The binder, a nanobody, lies across a face of the target built from two helices and neighbouring strands. Greasy and aromatic side chains form much of this surface, with acidic and basic groups set among them. A good partner therefore has to bury hydrophobic area while giving the charged groups suitable company. The target is a nucleotidyltransferase domain-containing protein. Every structure and every binding outcome described here is computed by a structure prediction model; none has been measured in an assay.

Target sequence: MQSYVQEKSLNSVRVFWLRQDELIRDLKKVAERIGREDRNVVKIVLFGSIARKKGVPGSDADILILLEKDRRHFLERMEDYRERFSSIRFPLDVFVYTLEEVENPIVKEAVDKGIVLFER

Starting binder sequence: QVQLVESGGGLVQPGGRLRLSCAASGFTGSINSMQWYRQSPGTERELVAAIFIKYNAPDYGDSVKGRFTISRDNAKTTVYLEMNSLKPEDTATYYCSAYVRGVFYWGRGTQVTVSS

Folding the sequences together gives this model.
């Protein structure tokens, strides 16, 4: 799969744009696989600029993963779940919280403004 | 070229306060998160606090929750750790860290000693 950032030359100026629908489709496929394979995963949500259709080529895709339980700190969780998206060749920020942590502002923003990629 | 410089450590009595600073420079890409770790001799390094830069979202280790506050200066890439109600158990070398695209960068550390 090629990059989600496309380049064209227009009158000697290089123009870049993001193939956002293709990115979202591929993210959804991976999120569904992760949810099927990991029973601890309750919900996966795309949020931030990509979810609001305001992504640019330099954007990151923001992913919330809501787990039932995990005693690890957020950085350990993030590293684990970021690797599970390694087939997506686009920068990802992965935020991993549990059901006991749903008052976290990142969880609230994602649930309020995001696109659900997987829900159990 | 990349630098993380901690400051603000010192000796303080139990119940006291300190403010640590970490100035980041030389990073060419966006920093995802910045965090404080601490380590006493003979122990493993412990995560104290972290902040996700984009969302200004802090997280804390259980032993410091309610006593310590992580924050940052939006005008500069500087992160702070406000430490209140300090205990002898908080004695350690405190390290600043920055996480950038799967790579952790580390400062040289600053000593905090809590002793009567």
């Amino acid at each position: 799969m090629q990059s989600y950032v496309q380049e064209k030359s227009l009158n000697s100026v290089r123009v870049f744009w993001l193939r956002q629908d293709e990115l979202i489709r591929d993210l959804k496929k991976v999120a569904e696989r992760i949810g099927r394979e990991d029973r601890n995963v309750v919900k996966i949500v795309l949020f931030g600029s990509i979810a609001r259709k305001k992504g640019v080529p330099g954007s990151d895709a923001d992913i919330l993963i809501l787990l039932e339980k995990d005693r690890r700190h957020f950085l350990e969780r993030m590293e684990d779940y970021r690797e599970r998206f390694s087939s997506i060749r686009f920068p990802l920020d992965v935020f991993v919280y549990t059901l006991e942590e749903v008052e976290n502002p990142i969880v609230k923003e994602a649930v309020d403004k995001g696109i659900v990629l997987f829900e159990r | 070229q990349v630098q993380l410089v901690e400051s603000g450590g010192g000796l303080v009595q139990p119940g006291g306060r300190l403010r640590l600073s970490c100035a980041a420079s030389g990073f060419t890409g966006s920093i995802n998160s910045m965090q404080w770790y601490r380590q006493s001799p003979g122990t493993e390094r412990e995560l104290v606090a972290a902040i996700f830069i984009k969302y200004n979202a802090p997280d804390y280790g259980d032993s410091v929750k309610g006593r310590f506050t992580i924050s940052r200066d939006n005008a500069k890439t500087t992160v702070y750790l406000e430490m209140n109600s300090l205990k002898p158990e908080d004695t350690a070398t405190y390290y600043c860290s920055a996480y950038v695209r799967g790579v952790f960068y580390w400062g040289r550390g600053t000593q905090v000693t809590v002793s009567s």

Numbering runs sequentially along each chain as shown. In the starting model, the binder's CDR2 does much of the work. Its Phe52 touches the target's Phe74, Met78 and Phe95, while its Tyr55 lies among Phe47, Phe95, Ile106 and Glu109 and hydrogen-bonds to Asp62. From CDR1, Asn32 hydrogen-bonds to the target's Asp93. From CDR3, Tyr99 contacts Met78 and hydrogen-bonds to Arg82. This starting design is the first reference, and each variant is compared with the best design so far.

### Variant 1: F104Y

F104Y likely leaves the binder neither tighter nor looser than the reference, which stays unchanged. Residue 104 is in the binder's CDR3, where Phe104 makes only slight contact with the target's Leu75 and Glu79. Tyr104 gains a hydrogen bond to Glu79. The swap keeps the aromatic ring and adds a polar hydroxyl, a modest change that may explain the modest effect.

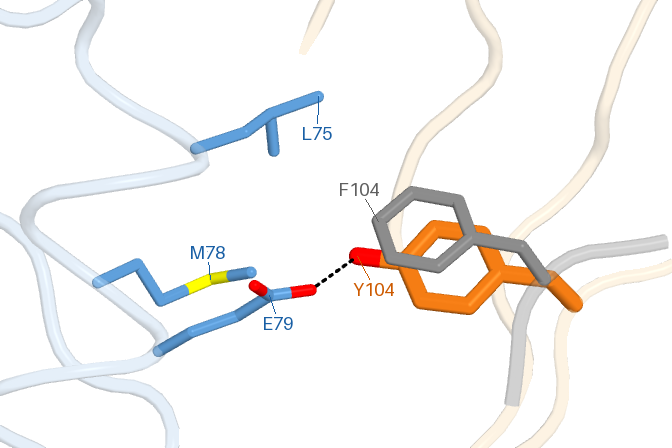
Close-up of F104Y beside the target's Leu75, Met78 and Glu79, with the old side chain in gray, the new one in orange and the target's residues in blue. The close-ups each come from a single predicted structure, whose polar contacts are dashed; the text counts only contacts that most of the models share.

### Variant 2: S33I + Y55W + Y99A

The S33I + Y55W + Y99A variant is a drop, predicted to bind the target far worse; the reference stands. In the binder, Ser33 has little contact to lose, but Tyr55 and Tyr99 are both well engaged, the latter with the target's Met78 and Arg82. None of the three new side chains is placed reliably in the model. Y99A removes an aromatic ring and a hydroxyl, a plausible source of harm, but the three swaps came together and the loss cannot be assigned to any one.

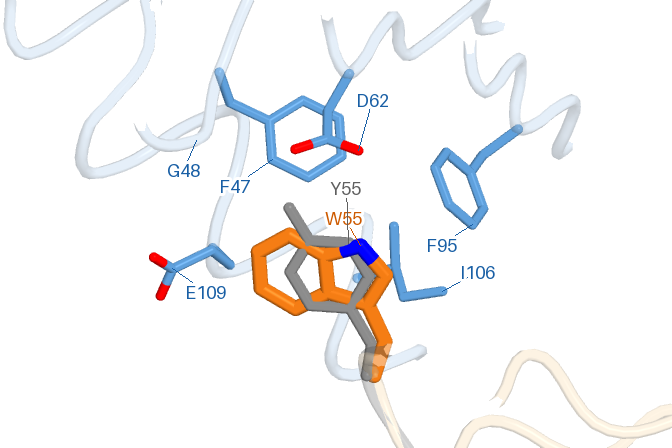
Close-up of Y55W with the target's Phe47, Gly48, Asp62, Phe95, Ile106 and Glu109.

### Variant 3: N32R

Variant N32R is annotated as affinity-preserving, a prediction that leaves the reference in place. The binder's Asn32, in CDR1, hydrogen-bonds to the target's Asp93. Arg32 instead forms salt bridges with Asp60 and Asp93. Opposite charges suit each other, yet no gain is predicted; perhaps the new attraction is offset by the cost of stripping water from the charged groups.

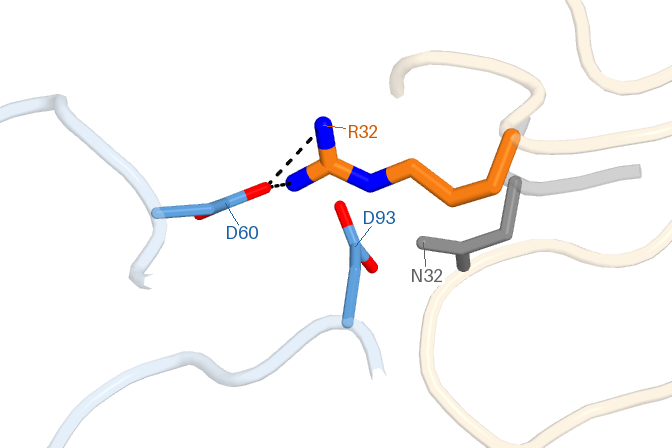
Close-up of N32R with the target's Asp60 and Asp93.

### Variant 4: Y55T

With Y55T introduced, the predicted affinity of the binder for the target falls steeply, and the swap is not carried forward. Tyr55 of CDR2 reaches the target's Phe47, Asp62, Phe95, Ile106 and Glu109. Thr55 has no dependable position in the model. Threonine keeps a hydroxyl but is much smaller and has no ring, so lost aromatic surface is a likely reason.

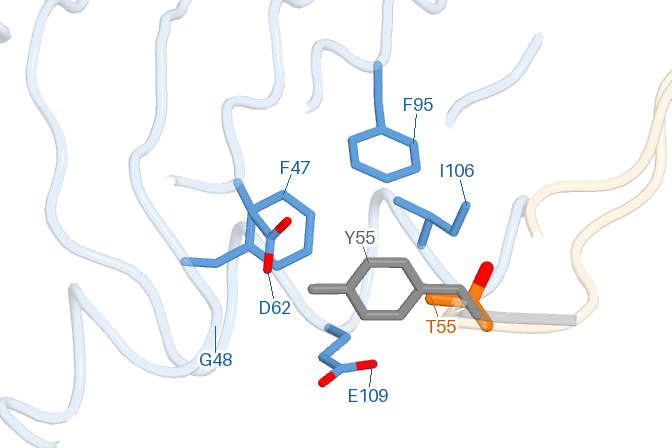
Close-up of Y55T with the target's Phe47, Gly48, Asp62, Phe95, Ile106 and Glu109.

### Variant 5: N32L + F52Y + G102Y

N32L + F52Y + G102Y likely makes a far tighter binder than the reference, and all three swaps are carried forward. In CDR1, Leu32 gives up the hydrogen bond to the target's Asp93 but lies against Asp93 and Phe95. In CDR2, Tyr52 keeps Phe52's contacts with Phe74 and Phe95, trading Met78 for Ile106. In CDR3, Gly102 has little to offer Arg82, whereas Tyr102 covers it and hydrogen-bonds to the backbone of Leu92. More buried surface is a reasonable explanation, though the credit belongs to the set.

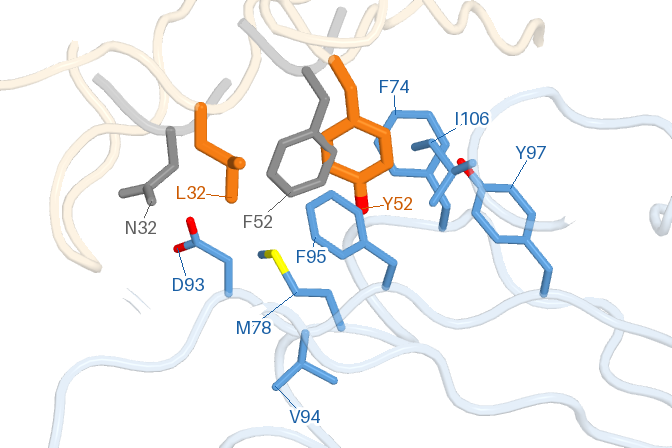
Close-up of F52Y and N32L with the target's Phe74, Met78, Asp93, Val94, Phe95, Tyr97 and Ile106.

### Variant 6: Y55A

The Y55A variant is a drop, predicted to bind the target far worse than the new reference, which is kept. Here the binder's Tyr55 touches the target's Phe47, Phe95, Ile106 and Glu109 and hydrogen-bonds to Asp62. Alanine is left with a single methyl group, and its placement is uncertain. As with threonine, the missing ring is the likely problem.

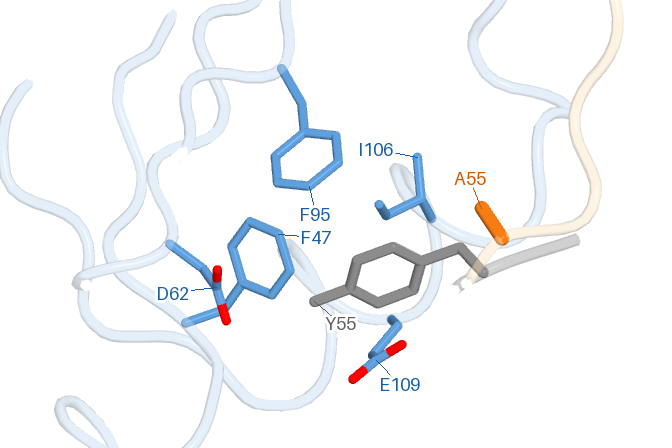
Close-up of Y55A with the target's Phe47, Asp62, Phe95, Ile106 and Glu109.

### Variant 7: F104R

Variant F104R is annotated as affinity-lowering, with a large predicted loss, so Phe104 remains in the reference. The binder's Phe104 lies against the target's Leu75 and Glu79. Arg104 forms a salt bridge with Glu79, and the binder's Tyr99 gains a hydrogen bond to the same residue. The favourable charge pairing evidently does not compensate; losing an aromatic, uncharged side chain next to Leu75 may cost more.

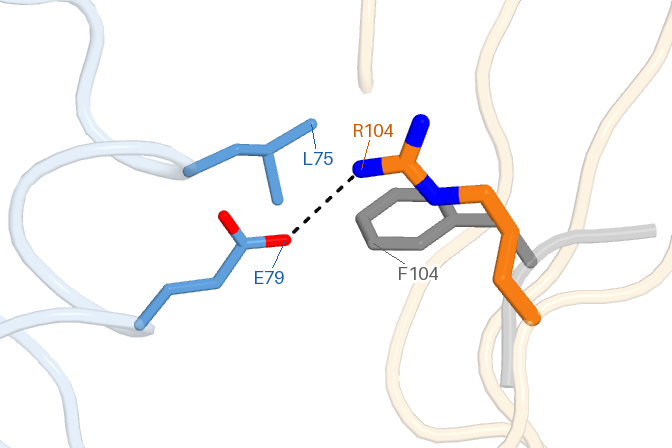
Close-up of F104R with the target's Leu75 and Glu79.

### Variant 8: Y52L

With Y52L introduced, the predicted affinity falls far below that of the reference, which keeps Tyr52. This CDR2 residue contacts the target's Phe74, Phe95 and Ile106. Leu52 holds on to the two phenylalanines but loses Ile106, while the binder's Leu32 picks up Met78. Leucine is greasy enough for the site but smaller than tyrosine and not aromatic, which may be why it falls short.

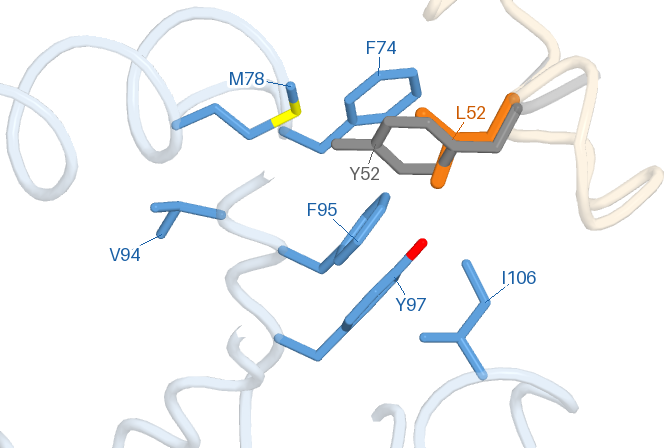
Close-up of Y52L with the target's Phe74, Met78, Val94, Phe95, Tyr97 and Ile106.

### Variant 9: A50G + Y52K + D59Y

A50G + Y52K + D59Y likely makes a far looser binder than the reference, and none of the swaps is kept. All three positions are in CDR2, and in the reference all three side chains touch the target's Phe74. After the swaps, none has a trustworthy placement. Putting a charged lysine where an aromatic ring met greasy residues is a probable contributor, but the separate effects cannot be untangled.

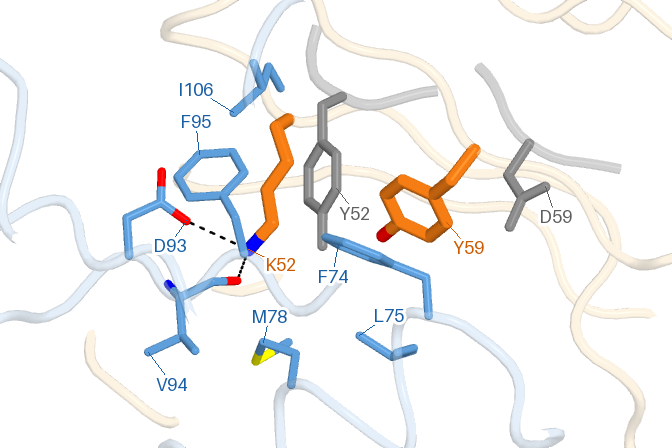
Close-up of Y52K and D59Y with the target's Phe74, Leu75, Met78, Asp93, Val94, Phe95 and Ile106.

### Variant 10: A57S

The A57S variant is a keeper, predicted to bind the target better, and Ser57 enters the reference. The binder's Ala57, in CDR2, touches the target's Ile106. Ser57 keeps that contact and adds a hydrogen bond to Asn104, a small polar group meeting a polar partner. Nearby, the binder's Asp59 gains a hydrogen bond to the backbone of Phe74, while Lys54 and Tyr55 lose their polar links to Asp62. The predicted gain despite those losses suggests that the Asp62 links are not essential.

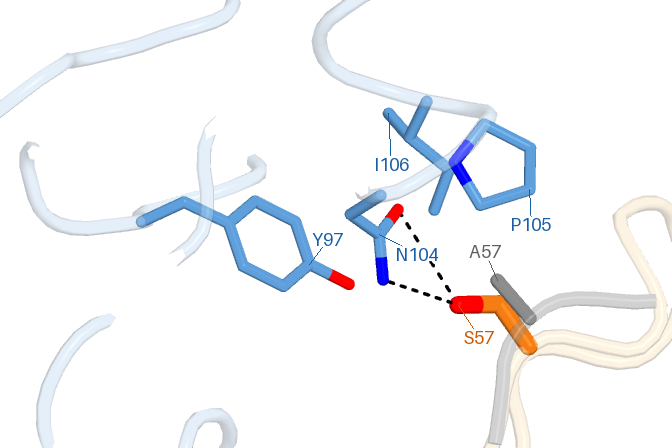
Close-up of A57S with the target's Tyr97, Asn104, Pro105 and Ile106.

### Variant 11: Y55I

Variant Y55I is annotated as affinity-lowering, again with a large predicted loss, and the reference keeps Tyr55. In this reference, the binder's Tyr55 contacts the target's Phe95 and Ile106. Ile55 is hydrophobic, yet the model cannot place it with confidence. Greasiness alone seems insufficient here, which points once more to the aromatic ring.

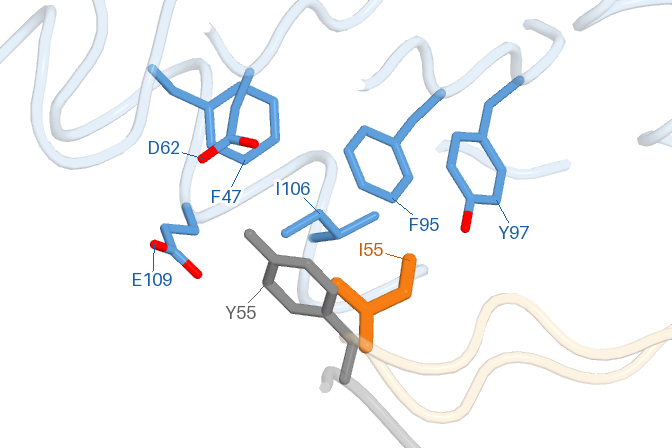
Close-up of Y55I with the target's Phe47, Asp62, Phe95, Tyr97, Ile106 and Glu109.

### Variant 12: L32N

With L32N introduced, the predicted affinity falls sharply, so Leu32 stays in the reference. This swap restores the starting residue in CDR1 by itself. Asn32 recovers its hydrogen bond to the target's Asp93 but loses contact with Phe95. The binder's Lys54 and Tyr55 also regain their links to Asp62, while Asp59 loses its hydrogen bond to the Phe74 backbone. Leucine's greasy surface against Phe95 probably outweighs the polar contacts that return.

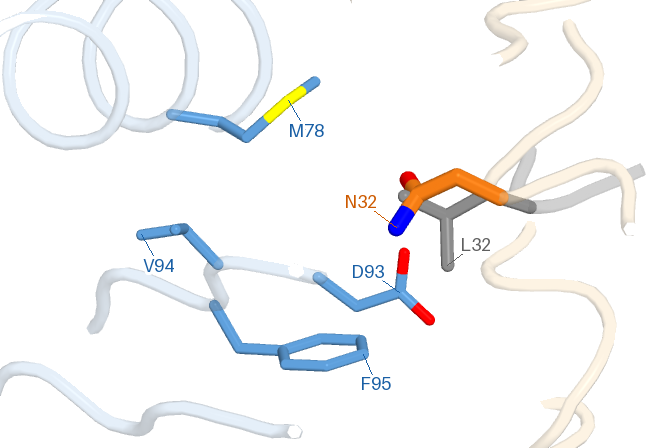
Close-up of L32N with the target's Met78, Asp93, Val94 and Phe95.

### Variant 13: F104Y

F104Y likely makes the binder tighter than the current reference, and Tyr104 is carried forward. This is the same swap as in the first variant, now set among different neighbours. The binder's Phe104 lies against the target's Glu79; Tyr104 does too, and adds a hydrogen bond to it. Keeping the ring while giving the acid a polar partner is a sensible reason for the gain, though the contacts do not show why it appears only in this setting.

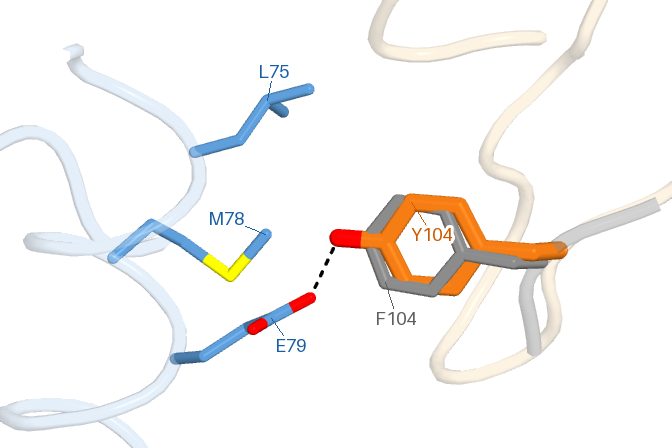
Close-up of F104Y in the later reference, with the target's Leu75, Met78 and Glu79.

### Variant 14: I51L

The I51L variant brings no gain and no loss in predicted binding, and the reference is unchanged. Residue 51 is in the binder's CDR2, at the margin of the contact, and either side chain makes only faint contact with the target's Phe74. The binder's Tyr52 gains a contact with Tyr97. Isoleucine and leucine are equal in size and similarly greasy, so a neutral result is unsurprising.

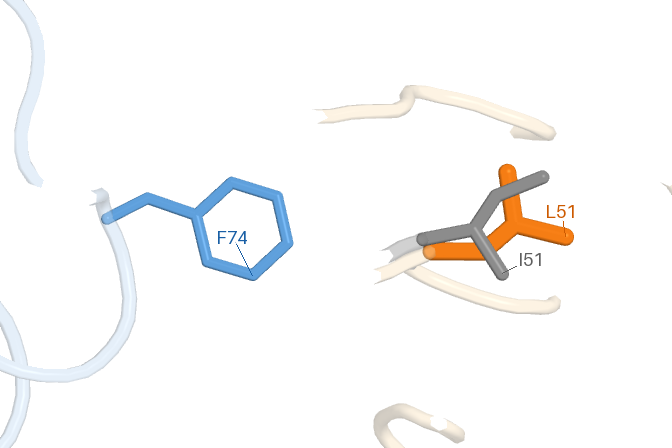
Close-up of I51L with the target's Phe74.

### Variant 15: Y99Q

Variant Y99Q is annotated as affinity-lowering, with a large predicted loss, and Tyr99 is retained. This CDR3 tyrosine touches the target's Met78 and hydrogen-bonds to Arg82. Gln99 manages only weak contact with Leu75 and Met78. Elsewhere in the binder, Asp59 and Tyr104 lose their hydrogen bonds to Phe74 and Glu79, and Ala50 loses Leu75. Glutamine is polar but has no ring to cover the greasy methionine, a likely part of the loss.

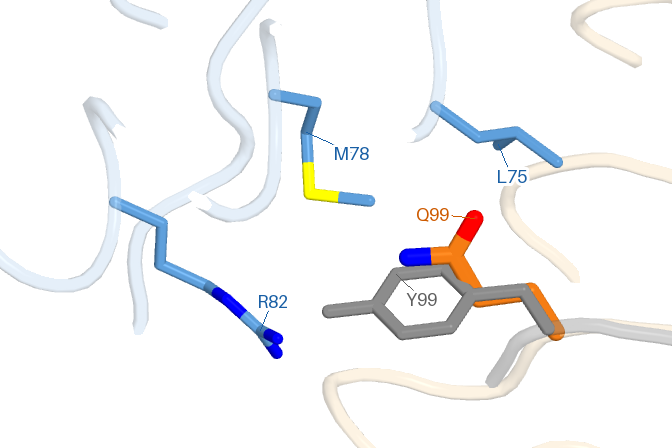
Close-up of Y99Q with the target's Leu75, Met78 and Arg82.

### Variant 16: S57N

With S57N introduced, the predicted affinity falls, and the reference keeps Ser57. The binder's Ser57 hydrogen-bonds to the target's Asn104. Asn57 keeps that bond, adds another to Tyr97 and touches Ile106, while the binder's Asp59 loses its contact with His73. The local contacts look richer, so they do not explain the loss; asparagine's greater bulk may be harder to accommodate.

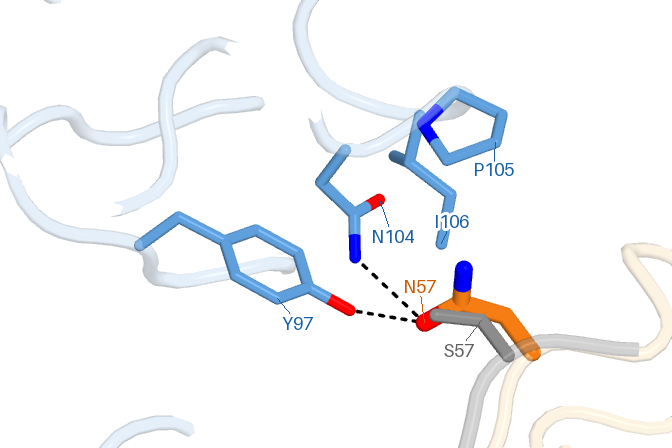
Close-up of S57N with the target's Tyr97, Asn104, Pro105 and Ile106.

### Variant 17: Y104D

Y104D likely makes the binder far looser than the reference, which keeps Tyr104. That CDR3 tyrosine lies against the target's Glu79 and hydrogen-bonds to it. Asp104 instead brings a second negative charge close to Glu79, and repulsion is the natural inference. The binder's Asp59 also loses its contacts with His73 and the Phe74 backbone, while Lys54 regains its salt bridge with Asp62.

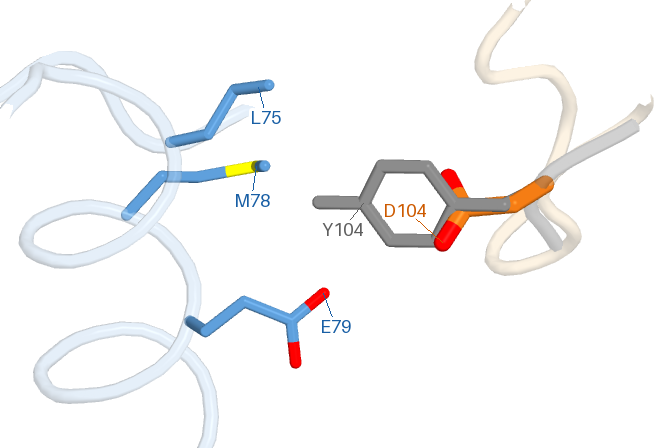
Close-up of Y104D with the target's Leu75, Met78 and Glu79.

### Variant 18: Y55L

The Y55L variant is a drop, predicted to bind the target worse, and Tyr55 stays. Leu55 touches more target residues than the tyrosine does: Phe47, Phe95, Tyr97, Ile106 and Val107. Its backbone also hydrogen-bonds to Asn104, although the binder's Ser57 loses its own bond there and Tyr52 loses Ile106. The contact list alone does not account for the decline, but a missing aromatic ring is consistent with it.

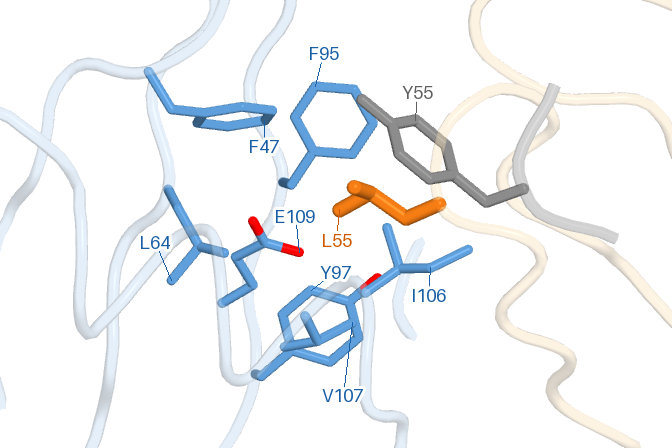
Close-up of Y55L with the target's Phe47, Leu64, Phe95, Tyr97, Ile106, Val107 and Glu109.

### The best design

The best design is the starting binder with N32L + F52Y + G102Y + A57S + F104Y, predicted to bind far better than the start.

Final binder sequence: QVQLVESGGGLVQPGGRLRLSCAASGFTGSILSMQWYRQSPGTERELVAAIYIKYNSPDYGDSVKGRFTISRDNAKTTVYLEMNSLKPEDTATYYCSAYVRYVYYWGRGTQVTVSS

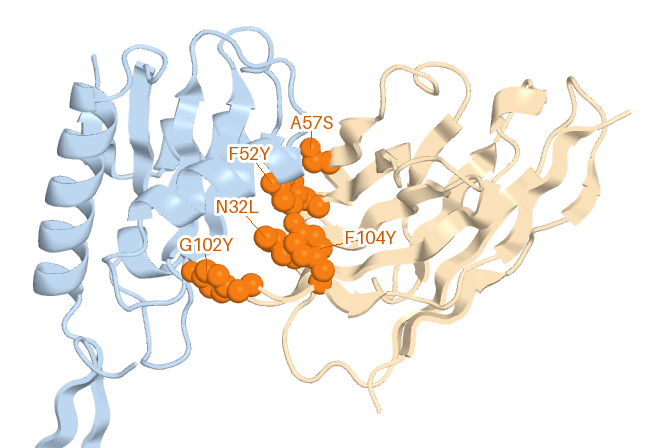
The whole final complex, with the target in pale blue, the binder in pale orange and the side chains that differ from the start shown as orange spheres.

### What this target wants from a binder

The predictions favor aromatic side chains at the center of the interface. Binder position 55, facing the target's Phe95 and Ile106, favors tyrosine: threonine, alanine, isoleucine and leucine each lose on their own. Position 52, facing Phe74, Phe95 and Ile106, also favors tyrosine over leucine; lysine appeared only in a losing set. Position 99 favors tyrosine over glutamine, covering Met78 and bonding to Arg82.

At position 32, a greasy leucine near Phe95 is favored over asparagine in the improved design, even though asparagine can bond to Asp93. Position 104 wants a ring with a hydroxyl beside Glu79. Arginine fails there despite its matching charge, and aspartate fails with a clashing one. Position 57 wants something small and polar: serine beats both alanine and the bulkier asparagine.

Some lessons stay tentative. Tyr102 came in with two other swaps, so its own share is unknown, although it covers Arg82 and Pro91 in the final model. The binder's Arg101, which pairs with Asp60, and its Asp59, which bonds to the Phe74 backbone, look useful but were never tested alone.

The main things to avoid are trading a central ring for a smaller side chain and placing a negative charge near Glu79. It is also unwise to judge a swap by its new polar contacts alone: several variants gained hydrogen bonds or salt bridges and were still predicted to bind worse.